Client: The target is a response regulatory domain-containing protein from the Patescibacteria group.

Its sequence is: MKVLIIEDDLFFQKFYSTKLTEVGFTADVASDGEQGIAKAREFMPDLIILDIIMPKRDGFGFLEDVAQDEGLKKIPILVFSTLGQEQDVQKALSLGAVGYVNKTFFDFDKLKERIEEAIKAKRP

The starting antibody Fv is: VH: QVQLVQSGAEVKKPGASVKVSCKASGYTFTDFFMHWVRQAPGQGLEWMGRISVLLGNTKYAPRLQDRVTMTRDTSTSTVYMELSSLRSEDTAVYYCARLGIESFDYWGQGTTVTVSS VL: DVVMTQSPLSLPVTLGQPASISCKSSQSLDPLFFFGGLNWFQQRPGQSPRRLIYWTSNRVSGVPDRFSGSGSGTDFTLKISRVEAEDVGVYYCMQNNRGSTTFGQGTRLEIK

A model of the two together, with the target as the first chain:
């Protein structure tokens, strides 16, 4: 399965891609929401891991763009972010994210299970 | 302050349809799902489905998916729930609700729908 | 679909005594996802339901500390340390795993 990571922080880019490769996923990265759209079209991932706070086009902007794209809106998006206020979580979910995880509390040993659950949760 | 105001009570015959409205105020309407939950007399709560107000996409309870349609009008901050092919078992109070995760839930006052032959 | 099963369905309790309500899910719940949360609702007579507990054990603001939630996996519990007259009503567990929502059957708490 293919996973696209949309994250501007180079440490988290490498951390996620290393963890995903260790468990058998093919991973690619994008550094902002604009590059994220281009990469999503090219790579056609089975799941997107998305950070909200990014330069240029942030994660909410990416979610808005995907929601209006018939080819991309079916791809499950799992948000990993340091934002955790109720309104931010609700906004991400209303824009089509299938899950929202605060990075600070996420158990990375369960990363594969979380990705598989997120793919199953997305139903047309 | 958050308010959800529903349309009035309805009496219907079996086989008819009903459309209940829920007008929202006091918050950013497009930032949240709207849920519909019903409760038959003396029975428990049954989730019917939810709509993404911004996107208009829906998810329905499997038991009802063939008969329920949810829509919204962002210009009037109103969501609608339509239930078709009514049966006596559909007699219930119907609630719209903005269900939170870590915050308060907000419920409409309820709309009584009575289906009688 | 995730089925939520409550016990008991009827719970008469003497004022000032503890009460305990069990909820079992047909699938394991994960409180780290929006879709995996376990919640408890109270419906007082003639009122709309209100949430007491979210993510298994966290009280909603303004809920008295005599209410507590616990559990993991498929087994969850709501406890009331000392039942008060205002606690009369029906209690529901609720899951929102995988983008759908399911309520338990409800537990009617009554003062005997």
């Amino acid at each position: 399965m293919k996973v696209l990571i949309i994250e501007d922080d180079l440490f988290f880019q490498k951390f996620y891609s290393t963890k995903l490769t260790e468990v058998g996923f093919t991973a690619d990265v994008a550094s902002d929401g604009e590059q994220g759209i281009a990469k999503a079209r090219e790579f056609m991932p089975d799941l997107i891991i998305l950070d909200i706070i990014m330069p240029k086009r942030d994660g909410f902007g990416f979610l808005e763009d995907v929601a209006q794209d018939e080819g991309l809106k079916k791809i499950p998006i799992l948000v990993f972010s340091t934002l955790g206020q109720e309104q931010d979580v609700q906004k991400a979910l209303s824009l089509g994210a299938v899950g929202y995880v605060n990075k600070t509390f996420f158990d990375f040993d369960k990363l594969k299970e979380r990705i598989e659950e997120a793919i199953k949760a997305k139903r047309p | 302050q958050v308010q959800l105001v529903q349309s009035g009570a309805e009496v219907k015959k079996p086989g008819a349809s009903v459309k209940v409205s829920c007008k929202a105020s006091g918050y950013t309407f497009t930032d949240f799902f709207m849920h519909w939950v019903r409760q038959a007399p003396g029975q428990g709560l049954e989730w019917m489905g939810r709509i993404s107000v911004l996107l208009g996409n829906t998810k329905y309870a499997p038991r009802l998916q063939d008969r329920v349609t949810m829509t919204r009008d962002t210009s009037t901050s109103t969501v609608y729930m339509e239930l078709s092919s009514l049966r006596s078992e559909d007699t219930a109070v119907y609630y719209c609700a903005r269900l939170g995760i870590e915050s308060f839930d907000y419920w409409g006052q309820g709309t009584t729908v009575t289906v009688s032959s | 679909d995730v089925v939520m099963t409550q016990s008991p369905l009827s719970l008469p309790v003497t004022l000032g005594q503890p009460a305990s309500i069990s909820c079992k899910s047909s699938q394991s719940l994960d409180p780290l996802f929006f879709f995996g949360g376990l919640n408890w609702f109270q419906q007082r007579p003639g009122q709309s339901p209100r949430r007491l507990i979210y993510w298994t054990s966290n009280r909603v603001s303004g809920v008295p500390d005599r209410f507590s939630g616990s559990g993991s996996g498929t087994d969850f519990t709501l406890k009331i340390s000392r039942v008060e007259a205002e606690d009369v009503g029906v209690y529901y567990c609720m899951q929102n795993n995988r983008g759908s929502t399911t309520f338990g059957q409800g537990t009617r708490l009554e003062i005997k």

Consultant: The structures and binding effects here are plausible, but all are computed rather than measured.

Client: Numbering each chain sequentially, with H: for heavy, L: for light and no prefix for the target, what does the step L:Pro31Gly + L:Phe35Trp do?

Consultant: It is predicted to improve binding greatly and becomes the running best. L:Phe35 only grazes Gly99, whereas the larger tryptophan rests against Leu93 on a target helix. L:Pro31 has no stable contact, and glycine just brushes Glu117. H:Asp31 gains packing with Gln87, although L:Asp30 loses its salt bridge to Arg114. Covering the hydrophobic Leu93 may explain the gain, but so may a more flexible loop.

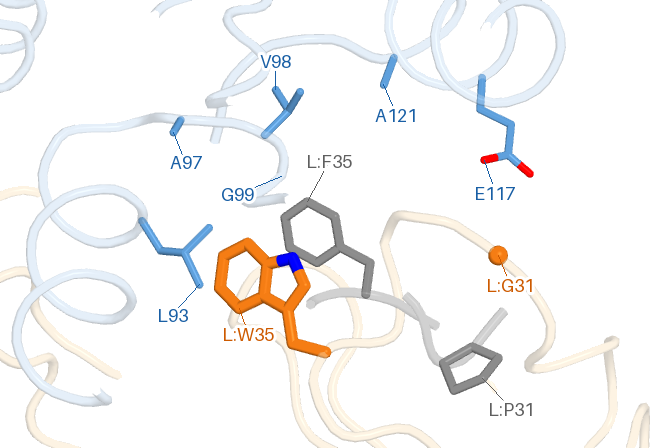
L:Pro31Gly + L:Phe35Trp near Leu93, Gly99 and Glu117, with old side chains gray, new ones orange and target residues blue. In every panel, a dashed line is a polar contact in that particular model; the text goes by what most predictions agree on, which may be fewer bonds.

Client: What about H:Phe32Tyr + H:Ser103Lys?

Consultant: Predicted affinity decreases, so neither change is kept. H:Phe32 lies against Gln87 and Gln90, while tyrosine retains only Gln90. Lysine trades the serine's packing on Glu86 for a backbone hydrogen bond. H:Asp31 also loses its hydrogen bonds to Gln87 and Lys91, suggesting that the first heavy-chain loop sits less snugly.

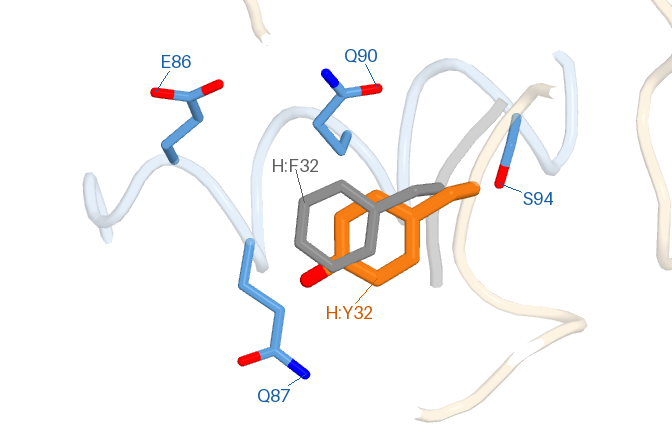
H:Phe32Tyr beside Gln87 and Gln90.

Client: How does H:Phe33Val + L:Leu32Thr fare?

Consultant: This pair is predicted to impair binding severely. Valine still meets Leu93 and Ser94, and threonine skims Arg114 where leucine has no steady partner. However, the binder shifts on the target, gaining some hydrogen bonds while H:Asp31 stops packing on Gln87 and H:Ser103 on Glu86. A small valine may not seat the helix as the ring does, though its effect isn't isolated.

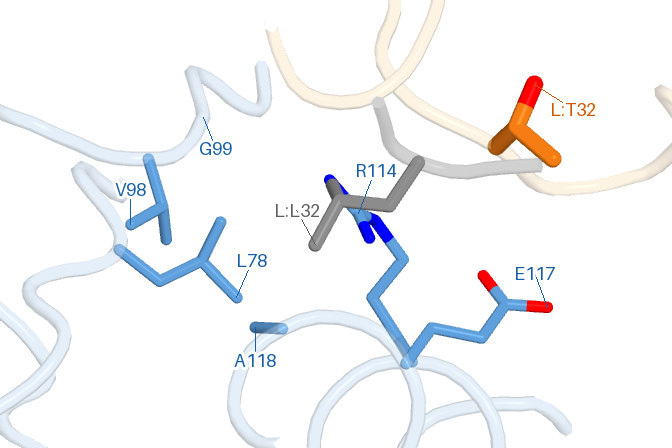
L:Leu32Thr near Arg114 and Glu117.

Client: And H:Phe32Leu + H:Ile101Val?

Consultant: Predicted affinity decreases sharply. In the running best, H:Phe32 covers Gln87 and Gln90, and H:Ile101 makes a backbone hydrogen bond to Glu86. The variant cannot be placed reliably on the target, so there are no new contacts to interpret. Both side chains shrink, which might loosen the fit.

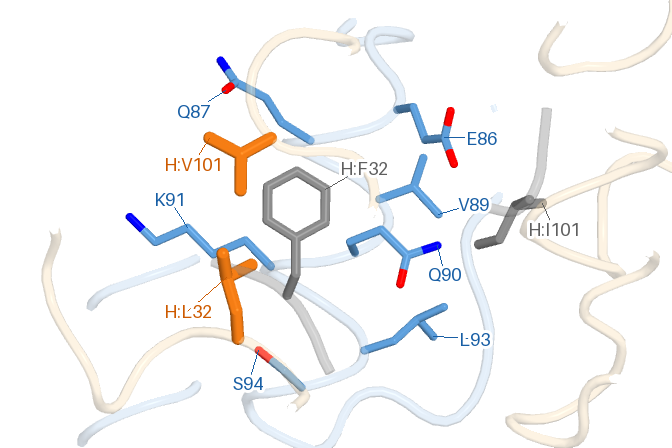
H:Phe32Leu + H:Ile101Val with Glu86, Gln87 and Gln90.

Client: What happens with L:Trp35Thr + L:Arg98Tyr?

Consultant: There is a large decrease in predicted affinity. Threonine still touches Leu93, and tyrosine makes only glancing contact with Glu117 and Ala121, much as arginine does with Ala121. Some contacts even appear elsewhere, so the contacts alone don't explain the result. One possibility is that threonine buries much less of Leu93 than the broad indole ring does.

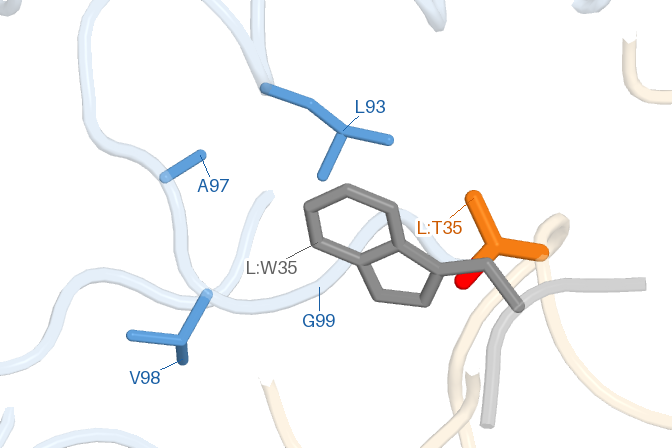
L:Trp35Thr beside Leu93 and Gly99.

Client: What is the prediction for H:Phe33Met + L:Phe33Glu?

Consultant: It is predicted to impair binding greatly. Methionine keeps the heavy-chain ring's contact with Leu93 but not Ser94. On the light chain, phenylalanine's packing on Glu117 gives way to glutamate against Val101 and Arg114, with a salt bridge to the latter. The pose moves, and H:Asp31 loses its hold on Lys91. The new salt bridge apparently cannot make up for removing both rings.

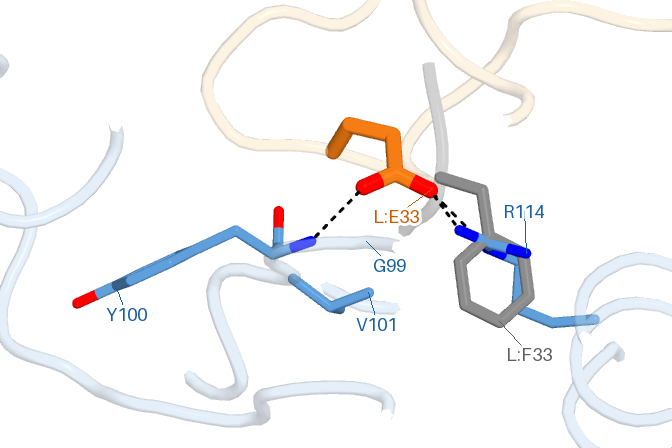
L:Phe33Glu near Val101 and Arg114, with the old binder laid onto the new pose.

Client: And H:Leu55Asp on its own?

Consultant: Predicted affinity decreases steeply. The leucine nestles against Ala67 and Leu95, and with aspartate no trustworthy pose emerges. Those target side chains are nonpolar, so the likely problem is a shorter, charged group that would give up water without finding a partner.

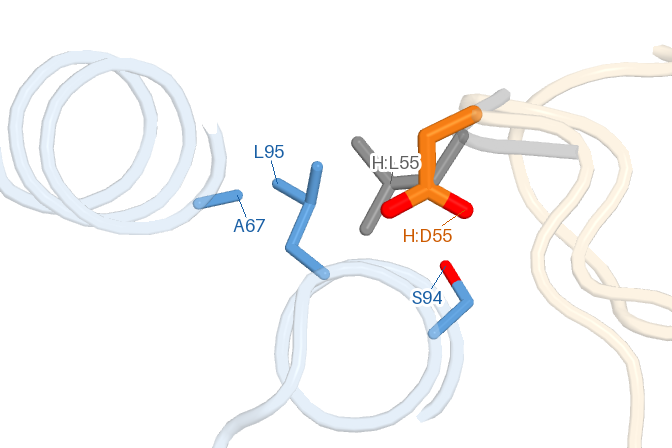
H:Leu55Asp near Ala67 and Leu95, with the variant laid onto the earlier design's pose.

Client: How about H:Glu102Ile + L:Gly31Leu?

Consultant: Predicted affinity increases, and both changes join the running best. Isoleucine preserves the glutamate's backbone hydrogen bond to Glu86 and adds packing against Gln85 and Glu86. It also removes a negative charge near that acidic target residue. Leucine turns glycine's faint touch on Glu117 into real packing. Elsewhere, backbone hydrogen bonds form from H:Phe33 to Gln90 and from H:Ser103 to Glu86. Either change, or both, could be responsible.

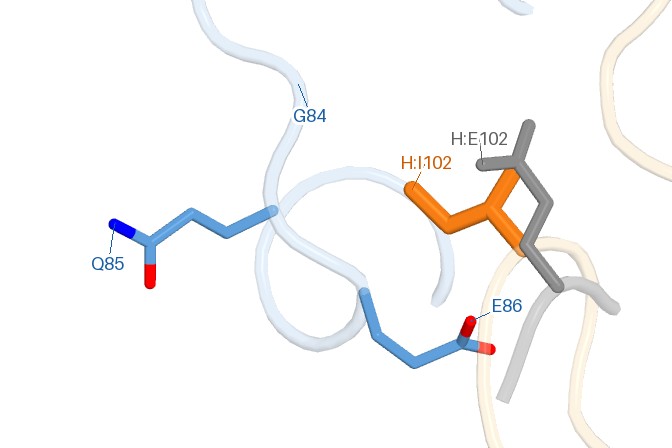
H:Glu102Ile beside Gly84, Gln85 and Glu86.

Client: From there, what does H:Phe32Leu + H:Ile101Leu do?

Consultant: The step is predicted to impair binding severely and is set aside. Beforehand, H:Phe32 lies on Gln87 and Gln90, and H:Ile101 fits against Val89 and Gln90. Afterwards, the binder's placement is too uncertain to read. Both steps containing H:Phe32Leu behave this way, which points to the ring, but both also alter H:Ile101.

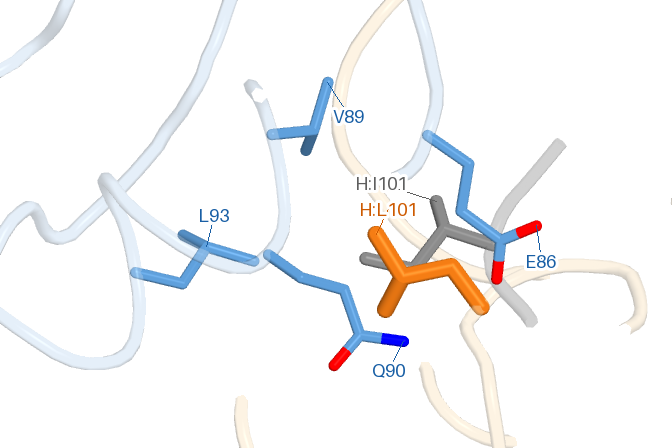
H:Ile101Leu near Glu86, Val89 and Gln90.

Client: What about H:Phe32His + H:Ile102Lys?

Consultant: Predicted affinity decreases by a wide margin. Histidine merely grazes Gln90 and Ser94, giving up phenylalanine's packing on the glutamines. Lysine keeps the backbone bond to Glu86 and adds a hydrogen bond to the backbone of Gly84, but loses isoleucine's packing. The bond from H:Phe33 to Gln90 goes too. Close nonpolar coverage seems worth more here than an added polar link.

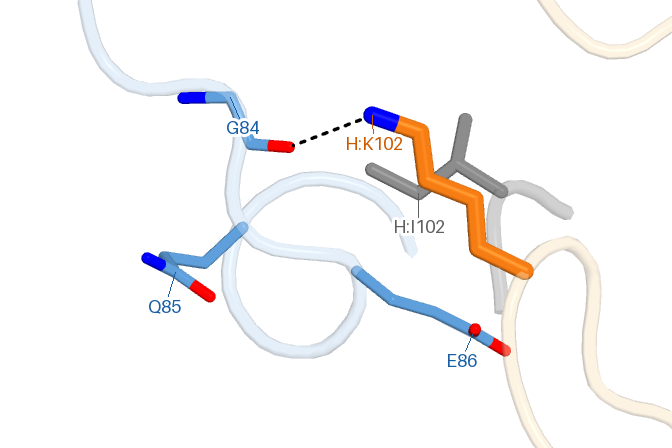
H:Ile102Lys with Gly84, Gln85 and Glu86.

Client: And H:Ser52Asn + H:Ser103His?

Consultant: Together they are predicted to impair binding. Asparagine reproduces the serine's contacts with Ser94, including the hydrogen bond to its backbone. Histidine retains the backbone bond to Glu86 but loses the serine's side-chain bond and packing there. H:Leu55 also comes away from Leu95, and H:Ile102 from Gln85, so the bulkier residues may be displacing their neighbors.

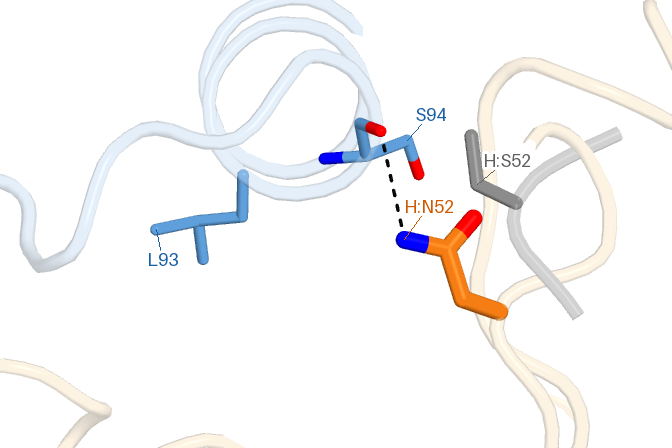
H:Ser52Asn beside Leu93 and Ser94.

Client: What does L:Phe33Leu do?

Consultant: Predicted affinity is essentially unchanged, and the running best keeps phenylalanine. The ring contacts Ala118, whereas leucine lies against Leu78 and Arg114. The ring's partners also vary between designs, suggesting an accommodating surface that accepts more than one hydrophobic shape.

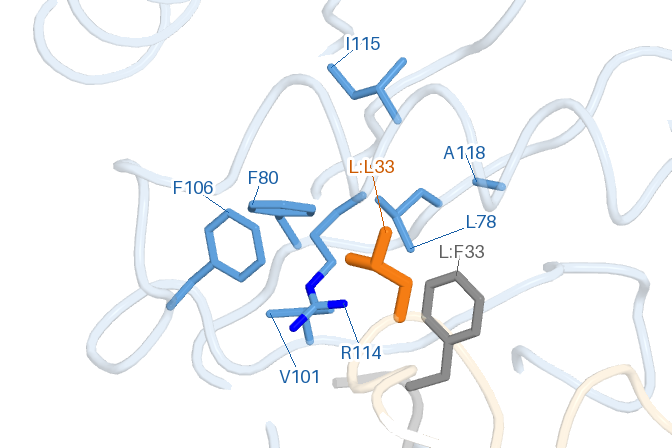
L:Phe33Leu among Leu78, Val101, Arg114 and Ala118.

Client: How does H:Leu54Ile compare?

Consultant: It is predicted to improve binding and is carried forward. Leucine touches only Leu95, while isoleucine spans Ser94 and Leu95, and H:Phe33 gains a backbone hydrogen bond to Ser94. Size and hydrophobicity hardly change, so branching closer to the backbone probably fits this end of the helix better.

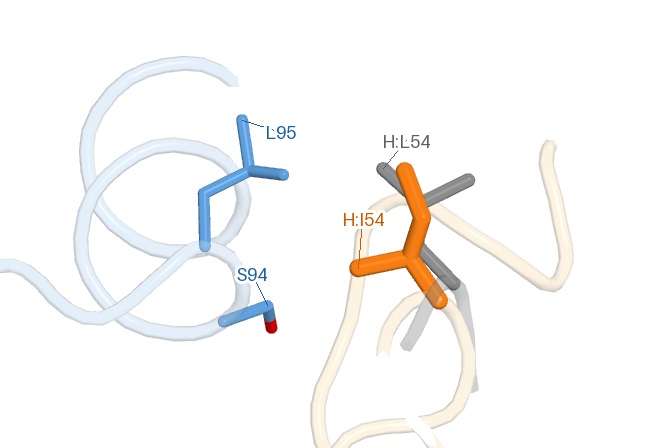
H:Leu54Ile beside Ser94 and Leu95.

Client: And H:Leu55Lys + L:Phe33Pro?

Consultant: Predicted affinity decreases greatly. Lysine still reaches Leu95 but loses leucine's contact with Ala67. Proline gives up the ring's packing, now on Val101, and only brushes Glu117. The new bond from H:Phe33 to Ser94 disappears as well. As with aspartate, charge at H:55 looks unsuitable, although proline could also distort the light-chain loop.

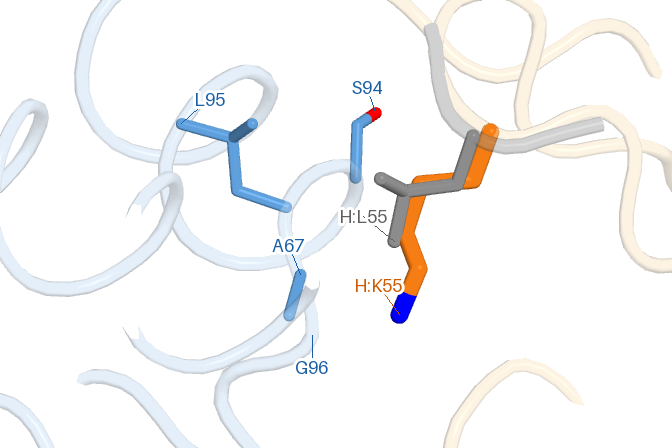
H:Leu55Lys near Ala67 and Leu95.

Client: Which design comes out best overall?

Consultant: The one carrying H:Leu54Ile + H:Glu102Ile + L:Pro31Leu + L:Phe35Trp relative to the start. Its predicted affinity is far higher, and its interface is modelled with confidence.

Its sequence is: VH: QVQLVQSGAEVKKPGASVKVSCKASGYTFTDFFMHWVRQAPGQGLEWMGRISVILGNTKYAPRLQDRVTMTRDTSTSTVYMELSSLRSEDTAVYYCARLGIISFDYWGQGTTVTVSS VL: DVVMTQSPLSLPVTLGQPASISCKSSQSLDLLFFWGGLNWFQQRPGQSPRRLIYWTSNRVSGVPDRFSGSGSGTDFTLKISRVEAEDVGVYYCMQNNRGSTTFGQGTRLEIK

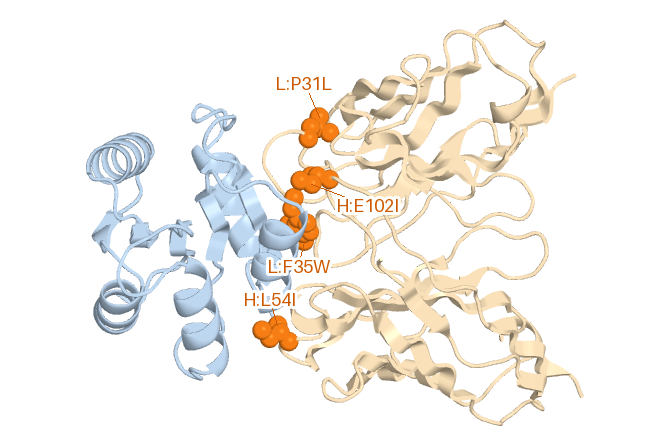
The whole final complex, with the target pale blue, the binder pale orange and side chains that differ from the start as orange spheres.

Client: So what does this target want from a binder?

Consultant: The predictions favor hydrophobic coverage of the helix from Glu86 to Leu95, secured by hydrogen bonds that largely involve backbone atoms. At one end, H:Ile101, H:Ile102 and H:Ser103 all bond to Glu86, with the isoleucines adding nonpolar packing. Along the middle, H:Asp31 holds Gln87 and Lys91, while aromatic H:Phe32, H:Phe33 and L:Trp35 cover Gln87, Gln90, Leu93 and Ser94. At the other end, isoleucine is preferred at H:54 and leucine at H:55, around Leu95 and Ala67. Beside the helix, L:Phe33 and L:Phe34 cover the patch formed by Leu78, Val101 and Arg114, and leucine serves about equally at L:33.

The predictions argue against charge at H:55, most clearly aspartate. With less certainty, because those changes come in pairs, they also disfavor charge at H:102, glutamate or proline at L:33, larger residues in place of H:Ser52 and H:Ser103, and replacing the aromatic rings along the helix. An extra salt bridge or hydrogen bond is not expected to help when it comes at the cost of that packing.